Mutations in a nanobody modelled against an archaeal SUI1 homolog

Target, an archaeal homolog of the protein translation factor SUI1: MSVEILDSILKGVFKEQQVIKIRVEKRKGHRDVTIITGFDTKDPELRKIVSELKSKLACGGTIKDDHVELQGDHRHKVKEFLIAKGFSESNILVE

Starting binder, a nanobody (VHH) of 116 residues: EVQLQASGGGLVQAGGSLRLSCAASRSIPNIKREGWYRQAPGKQRELVASITSDGSTNYPDSVKGRFAISRDNAENTVYLQMNSLKPEDTAVYYCNTKPGFAKPFWGQGTQVTVSS

In silico complex, binder last:
């Protein structure tokens, strides 16, 4: 194994990739909001996907400039939805 | 984790050719477009080639006629053929792949150095 190949592998393990991150933020009144980053919020297809999410999860939500918000803690259901859409589990981070 | 591996860079004399490769570690679903960008020291990153899912290509005037982007779906690999290289083409070259509604995946850069 050449040094160049090994170096590339080590850097690639933690190399920044476009990762979908799903976290929860606590808001006023003990309400949870699911925050999803990594979507292209300028892509018109995102509106359709978010509408589908809101329908499946029976929750409110909105697309902000750099993230998507869904009312409630839906972290794991969102992850499963994305896997069903063809995203690799390794590209989805639940925090 | 999907990783894009850019390779094929190196040192070449002016007038020469290089072929860059951008291979995905696994299949990326719903690819909308793929592209090559370059960044020289002290300059902003600029697009040098793009290809959409329908095969349409786009190039800036600075490389049109000299660079060609192509895709091999069987190998999950995108290529950039660079011909008639000039010292001004010296830069770090990056590839990206935009899946559907997600932000693009970027590869790590590969250095291209064109000597006079």
């Amino acid at each position: 194994m050449s040094v160049e190949i090994l170096d590339s592998i080590l850097k690639g393990v933690f190399k920044e990739q476009q990762v979908i991150k799903i976290r929860v933020e606590k808001r006023k009144g003990h309400r949870d909001v699911t925050i999803i980053t990594g979507f292209d919020t300028k892509d018109p297809e995102l509106r359709k996907i978010v509408s589908e999410l809101k329908s499946k999860l029976a929750c409110g939500g909105t697309i902000k400039d750099d993230h998507v918000e869904l009312q409630g803690d839906h972290r794991h259901k969102v992850k499963e939805f994305l896997i069903a859409k063809g995203f690799s589990e390794s590209n989805i981070l639940v925090e | 984790e999907v990783q894009l591996q850019a390779s094929g860079g190196g040192l070449v004399q002016a007038g020469g050719s290089l072929r860059l490769s951008c291979a995905a570690s696994r299949s990326i679903p719903n690819i909308k477009r793929e592209g090559w960008y370059r960044q020289a020291p002290g300059k902003q990153r600029e697009l040098v080639a793009s290809i959409t899912s329908d095969g349409s290509t786009n190039y800036p005037d600075s490389v049109k006629g000299r660079f060609a982007i192509s895709r091999d779906n069987a190998e999950n690999t995108v290529y950039l053929q660079m011909n008639s290289l000039k010292p001004e083409d010296t830069a770090v070259y990056y590839c990206n792949t935009k899946p559907g509604f997600a932000k693009p995946f970027w590869g790590q850069g590969t250095q291209v150095t064109v000597s006079s």

The site considered here comprised the target's helical residues between Leu10 and Gln18, the adjoining Val19 and Ile20, the loop residues Gly38, Phe39, Asp40 and Asp43, the helical Glu45, Leu46 and Ile49, and the region from Leu82 to Asn91. It offered hydrophobic, acidic and backbone groups. Residues were numbered sequentially along each chain, without an antibody numbering scheme. All structures and binding effects described here were computed, and none was measured. The starting binder, which could not be placed reliably on the target, served initially as the best design so far.

Round 1. The prediction for Phe101Lys, in the binder's CDR3, was weaker binding, and the mutation was discarded. It exchanged an aromatic ring for a flexible, positively charged side chain. Neither version had a dependable position on the target, so no particular contact could be blamed.

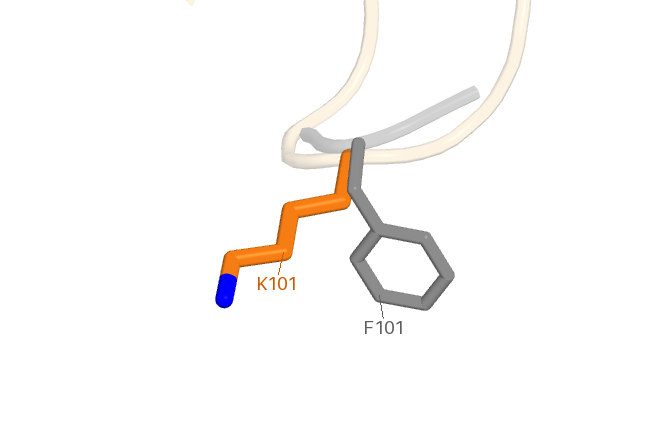
Phe101Lys, with the old binder overlaid on the new pose and no target residue near enough to draw; close-ups show old side chains in gray, new ones in orange and target residues in blue. Each close-up shows one of several predicted models, with close polar atoms joined by dashes; the text goes by what most predictions agree on, which may be fewer bonds.

Round 2. Upon Phe101Asn, the complex was predicted to form less readily, and the mutation was dropped. The binding geometry remained uncertain. Since a charged and a neutral polar replacement had both fared worse, position 101 plausibly needed a large hydrophobic side chain.

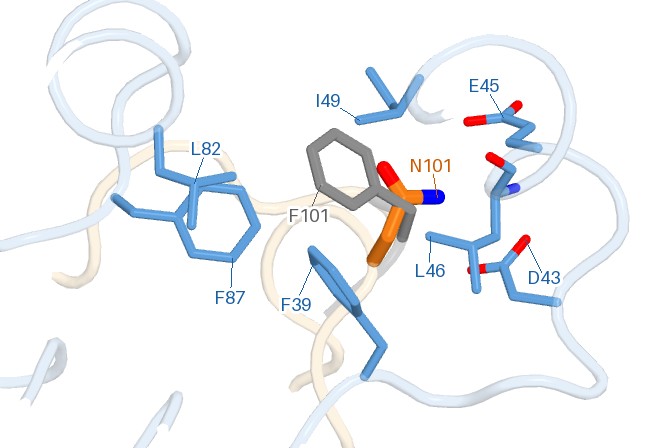
Phe101Asn with target residues including Phe39, Leu46, Ile49, Leu82 and Phe87.

Round 3. Relative to the best design so far, Lys103Met in CDR3 gave a roughly equivalent binder in the model, and it was not adopted. Methionine kept a long, flexible chain while removing the charge. No contacts could be assigned, but the result suggested that this charge mattered little in the starting binder.

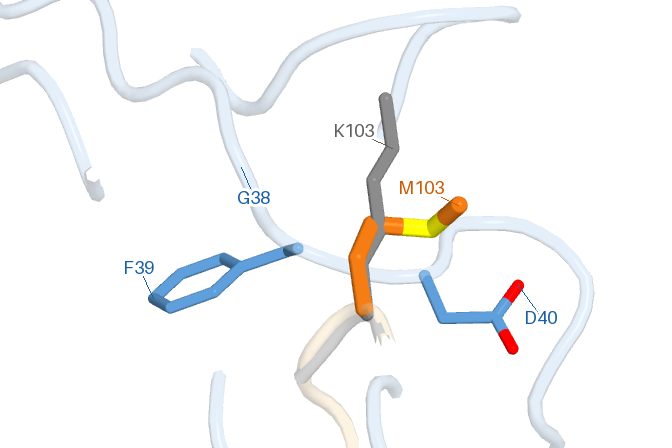
Lys103Met with target Gly38, Phe39 and Asp40, the old binder overlaid on the new pose.

Round 4. Pro29Leu in CDR1 and Lys98Asn in CDR3 together made the binder bind worse by prediction, and the pair was set aside. One freed the backbone from a proline ring, and the other removed a positive charge. With no trustworthy model of the complex, this round could not separate their effects.

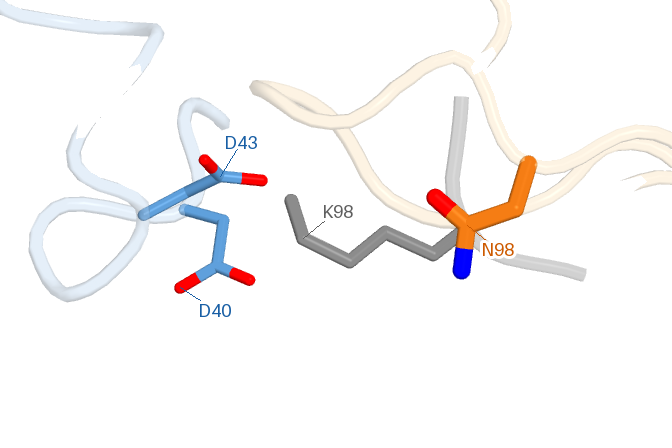
Lys98Asn with target Asp40 and Asp43.

Round 5. Lys98Arg with Lys103Ser was expected to weaken binding, and neither was kept. Position 98 retained its charge in a bulkier group, while position 103 became short and neutral. The binder again lacked a well-defined placement, leaving the cause open.

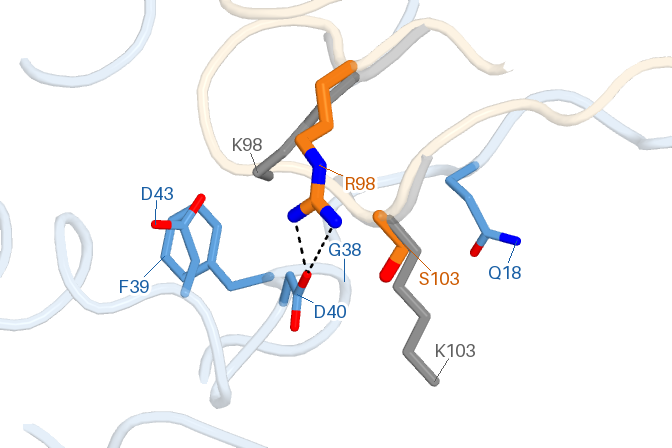
Lys98Arg and Lys103Ser with target Gln18, Gly38, Phe39, Asp40 and Asp43, the old binder overlaid on the new pose.

Round 6. With Lys98Gly and Phe101Leu, the modelled complex formed less readily, and the starting sequence stood. Leucine preserved hydrophobicity with less bulk, whereas glycine removed a side chain and loosened the backbone. Either could have been costly, and no reliable contacts distinguished them.

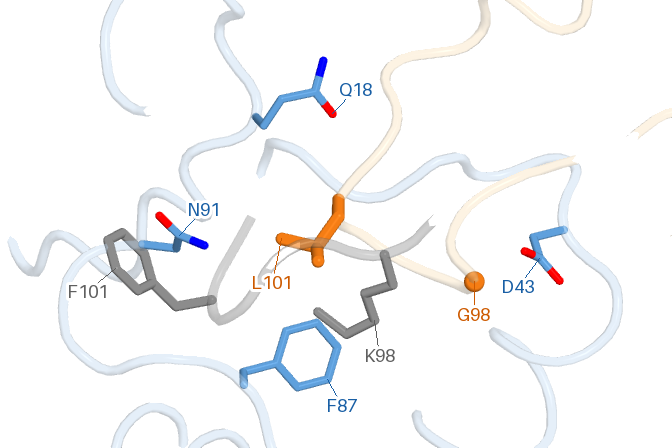
Lys98Gly and Phe101Leu with target Gln18, Asp43, Phe87 and Asn91, the old binder overlaid on the new pose.

Round 7. Lys103Pro produced a poorer predicted binder than the best design so far and was rejected. The complex was still unresolved. Because methionine had been tolerated here, the likelier cause lay in the backbone: proline restricts its conformation and has no amide hydrogen to donate.

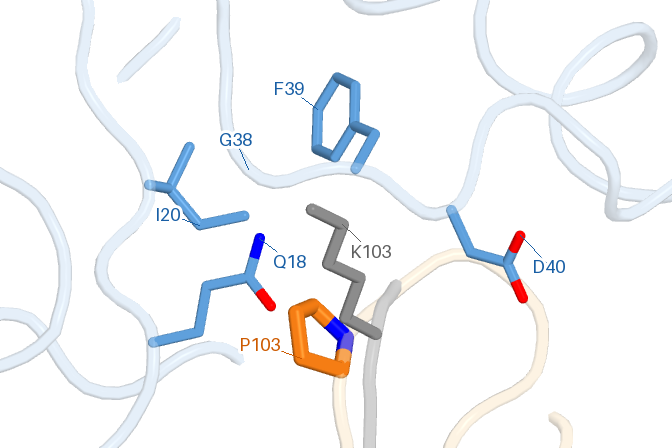
Lys103Pro with target Gln18, Ile20, Gly38, Phe39 and Asp40.

Round 8. Lys98Ser combined with Phe101Tyr made the binder engage the target less well in the calculation, and both were abandoned. Tyrosine added a hydroxyl to the ring, and serine removed the lysine's reach and charge. No credible binding geometry emerged to explain the decline.

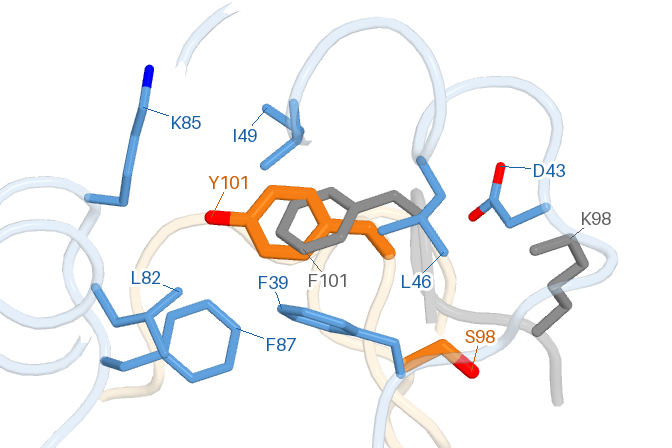
Lys98Ser and Phe101Tyr with target residues including Phe39, Asp43, Leu46, Ile49 and Phe87.

Round 9. Pro29Leu alone was predicted to strengthen binding, and it became the best design so far. The binder now took a defined position, with Leu29 resting against target Gly86 and Ser88. The leucine may have supplied useful nonpolar surface, or the loss of proline may have let CDR1 settle. The result also pointed to Lys98Asn as the harmful member of the pair in round 4.

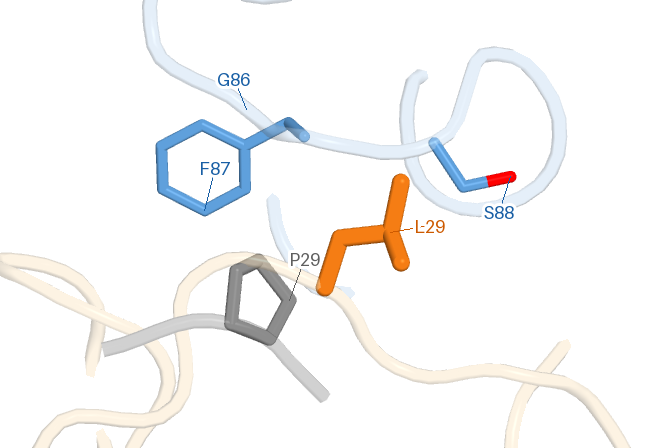
Pro29Leu with target Gly86, Phe87 and Ser88.

Round 10. Upon Ala102His and Phe105Trp, both in CDR3, the complex was computed to form more readily, and both were carried forward. Ala102 had lain against target Phe87. His102 instead hydrogen-bonded to the backbone of target Gln18 and Gly38 and packed against Gln18 and Ile20, an arrangement suited to a flat ring with two polar nitrogens. Trp105 kept the phenylalanine's contact with target Gln18 and extended it to Gln17. Elsewhere, the backbones of binder Val2 and Trp106 gained hydrogen bonds to target Gln18 and Gln17, respectively, and binder Lys98 came against Asp43, while Leu29 left Gly86. The gain could not be apportioned between the two mutations.

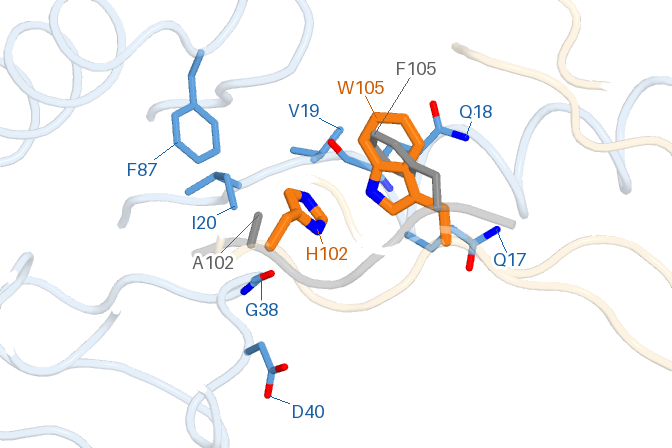
Ala102His and Phe105Trp with target residues including Gln17, Gln18, Ile20, Gly38 and Phe87.

Round 11. Relative to the best design so far, Pro99Val with Gly100Met in CDR3 gave a much better predicted binder, and both were retained. Gly100 had only grazed target Asp43, whereas Met100 packed against Gly86 and Phe87, a fitting place for a pliable nonpolar chain. Neither proline nor valine at position 99 made a persistent target contact, so any contribution was presumably through loop shape. Binder Asn30 gained a hydrogen bond to the backbone of target Gly86, and His102 gained packing with Phe87. Binder Trp105 lost its contact with Gln17, and Lys98 no longer packed against Asp43, although the two were linked by a salt bridge. The new methionine contacts offered one explanation, but neither mutation was tested alone.

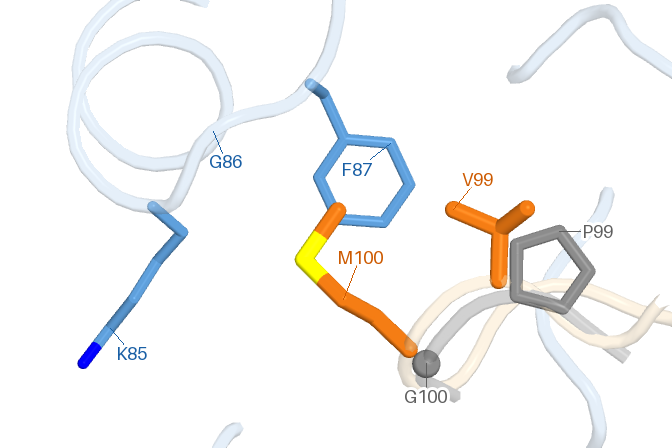
Pro99Val and Gly100Met with target Lys85, Gly86 and Phe87.

Round 12. Lys98Arg and Pro104Arg in CDR3 made the binder bind far worse in the model and were not kept. Lys98 had packed against target Asp40 and formed salt bridges with Asp40 and Asp43, while Pro104 had only brushed Gln17 and Asp40. The variant could no longer be placed with confidence. Extra positive charge near the aspartates was thus not sufficient; arginine may have fitted poorly, or the loop may have depended on the proline's rigidity.

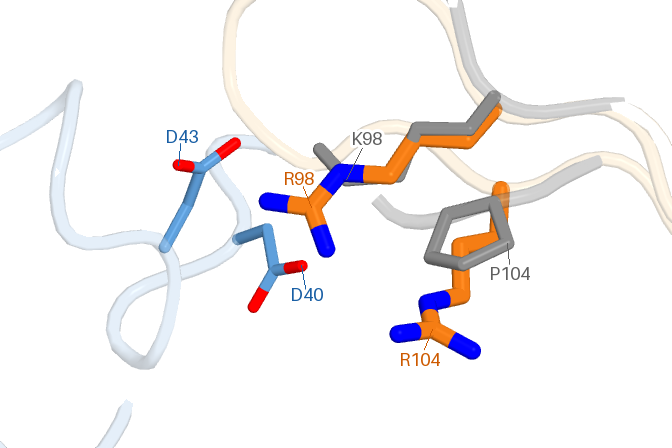
Lys98Arg and Pro104Arg with target Asp40 and Asp43, the variant overlaid on the earlier design's pose.

Round 13. The prediction for His102Phe with Trp105Tyr was a large loss of binding, and the pair was discarded. His102 had bonded to the backbone of target Gln18 and Gly38 while packing against Gln18, Ile20 and Phe87, and Trp105 had rested on Gln18. The variant had no dependable binding geometry. A phenyl ring cannot make the histidine's hydrogen bonds, which was a plausible cause, although the smaller ring at position 105 may also have contributed.

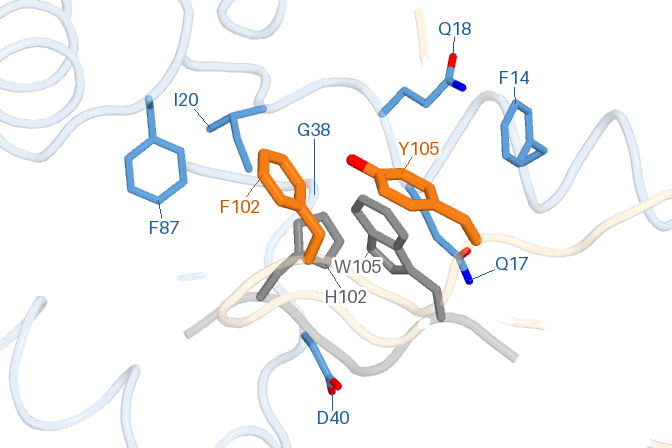
His102Phe and Trp105Tyr with target residues including Gln17, Gln18, Ile20, Gly38 and Phe87.

Round 14. Upon Lys98Gln and Lys103His, the complex was expected to form much less readily, and neither was adopted. The binder's placement became uncertain. Neutral glutamine could not reproduce the salt bridges of Lys98 to target Asp40 and Asp43. Lys103 had packed against target Gly38 and shared a backbone-to-backbone hydrogen bond with it, which histidine could in principle have kept. The lost charge at position 98 therefore seemed the likelier cause, though it was not isolated.

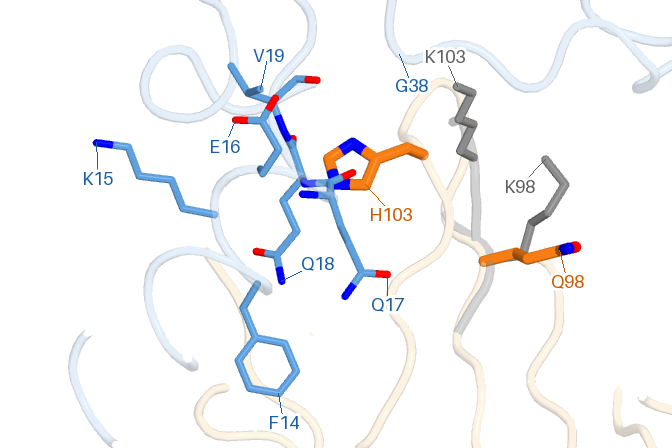
Lys98Gln and Lys103His with target residues including Phe14, Gln17, Gln18 and Gly38, the variant overlaid on the earlier design's pose.

Round 15. Compared with the best design so far, Met100Arg with His102Ser yielded a much poorer predicted binder and was rejected. Arg100 gave up the packing against target Gly86 and Phe87 for a salt bridge to Glu45 and a hydrogen bond to the Lys85 backbone. Ser102 lost the histidine's hydrogen bonds and only skimmed target Ile20, Gly38, Phe39, Asp40 and Phe87. Binder Phe101 gained contact with Glu45 and Trp105 with Gln17, while binder Glu1 left Lys11 and Phe14. The new polar links apparently did not compensate for the lost packing and histidine bonds.

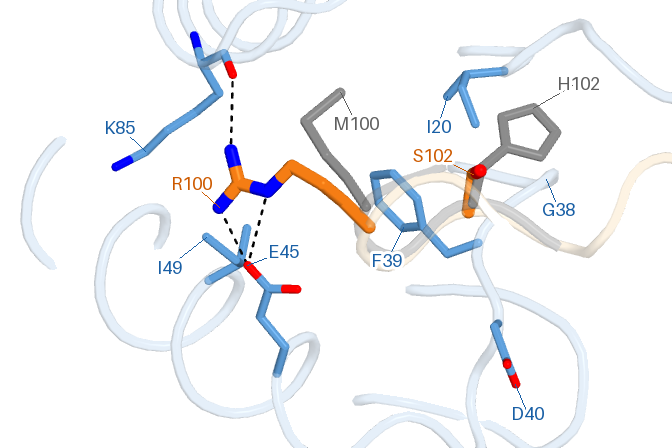
Met100Arg and His102Ser with target residues including Ile20, Gly38, Asp40, Glu45 and Lys85.

Round 16. Thr52Asp in CDR2 and Trp105Phe in CDR3 made the binder bind far worse by computation, and both were dropped. Thr52 had made no lasting target contact, whereas Trp105 had packed against target Gln18. The variant could not be positioned reliably. A smaller ring may have supported that contact less well, or the added negative charge may have disturbed the binder or been unfavorable near an acidic site. The contacts did not account for so large a decline.

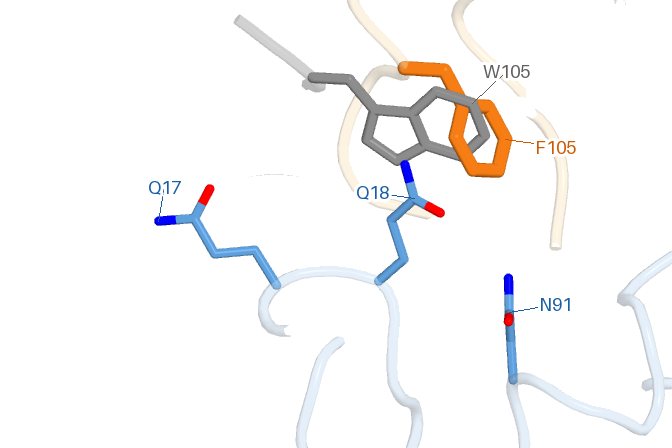
Trp105Phe with target Gln17, Gln18 and Asn91.

The best design overall was that of round 11, carrying Pro29Leu, Pro99Val, Gly100Met, Ala102His and Phe105Trp. It was predicted to bind far better than the starting binder, with a confidently modelled interface.

Final binder: EVQLQASGGGLVQAGGSLRLSCAASRSILNIKREGWYRQAPGKQRELVASITSDGSTNYPDSVKGRFAISRDNAENTVYLQMNSLKPEDTAVYYCNTKVMFHKPWWGQGTQVTVSS

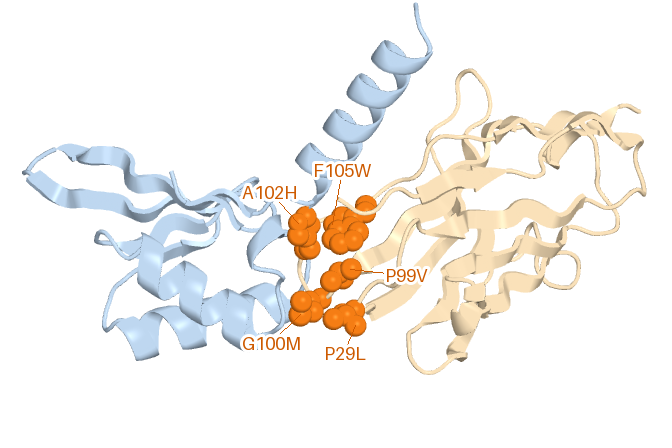
The whole final complex, with the target in pale blue, the binder in pale orange and side chains that differ from the start as orange spheres.

The predictions favored a binder whose CDR3 combined hydrophobic packing, backbone hydrogen bonds and well-placed positive charge. Position 101 called for a large hydrophobic side chain: binder Phe101 lay among target Phe39, Asp43, Leu46, Ile49, Leu82 and Phe87 and bonded backbone to backbone with Asp40, which probably explained the cost of lysine and asparagine there. Beside it, the models favored a nonpolar methionine at 100 against target Gly86 and Phe87, and at 102 a histidine able both to pack and to bond to the backbone of Gln18 and Gly38. The target's acidic residues were met by lysines, with binder Lys98 bridging Asp40 and Asp43 and binder Lys32 bridging Asp43 and Glu45. Position 103 appeared to need a backbone free to bond with target Gly38 more than it needed a charge. Tryptophan at 105 covered target Gln18, and leucine was preferred to proline at 29, next to the Asn30 bond to target Gly86. Binder framework residues Glu1, Val2, Gln3, Trp106 and Gln108 completed the interface along the target's helical stretch from Leu10 to Gln18.

The predictions disfavored polar side chains at 101 and proline at 103, each tested alone. They also disfavored every variant that replaced Lys98, even with arginine, or that replaced Met100, His102 or Trp105, although those mutations always came in pairs and their individual costs remained uncertain.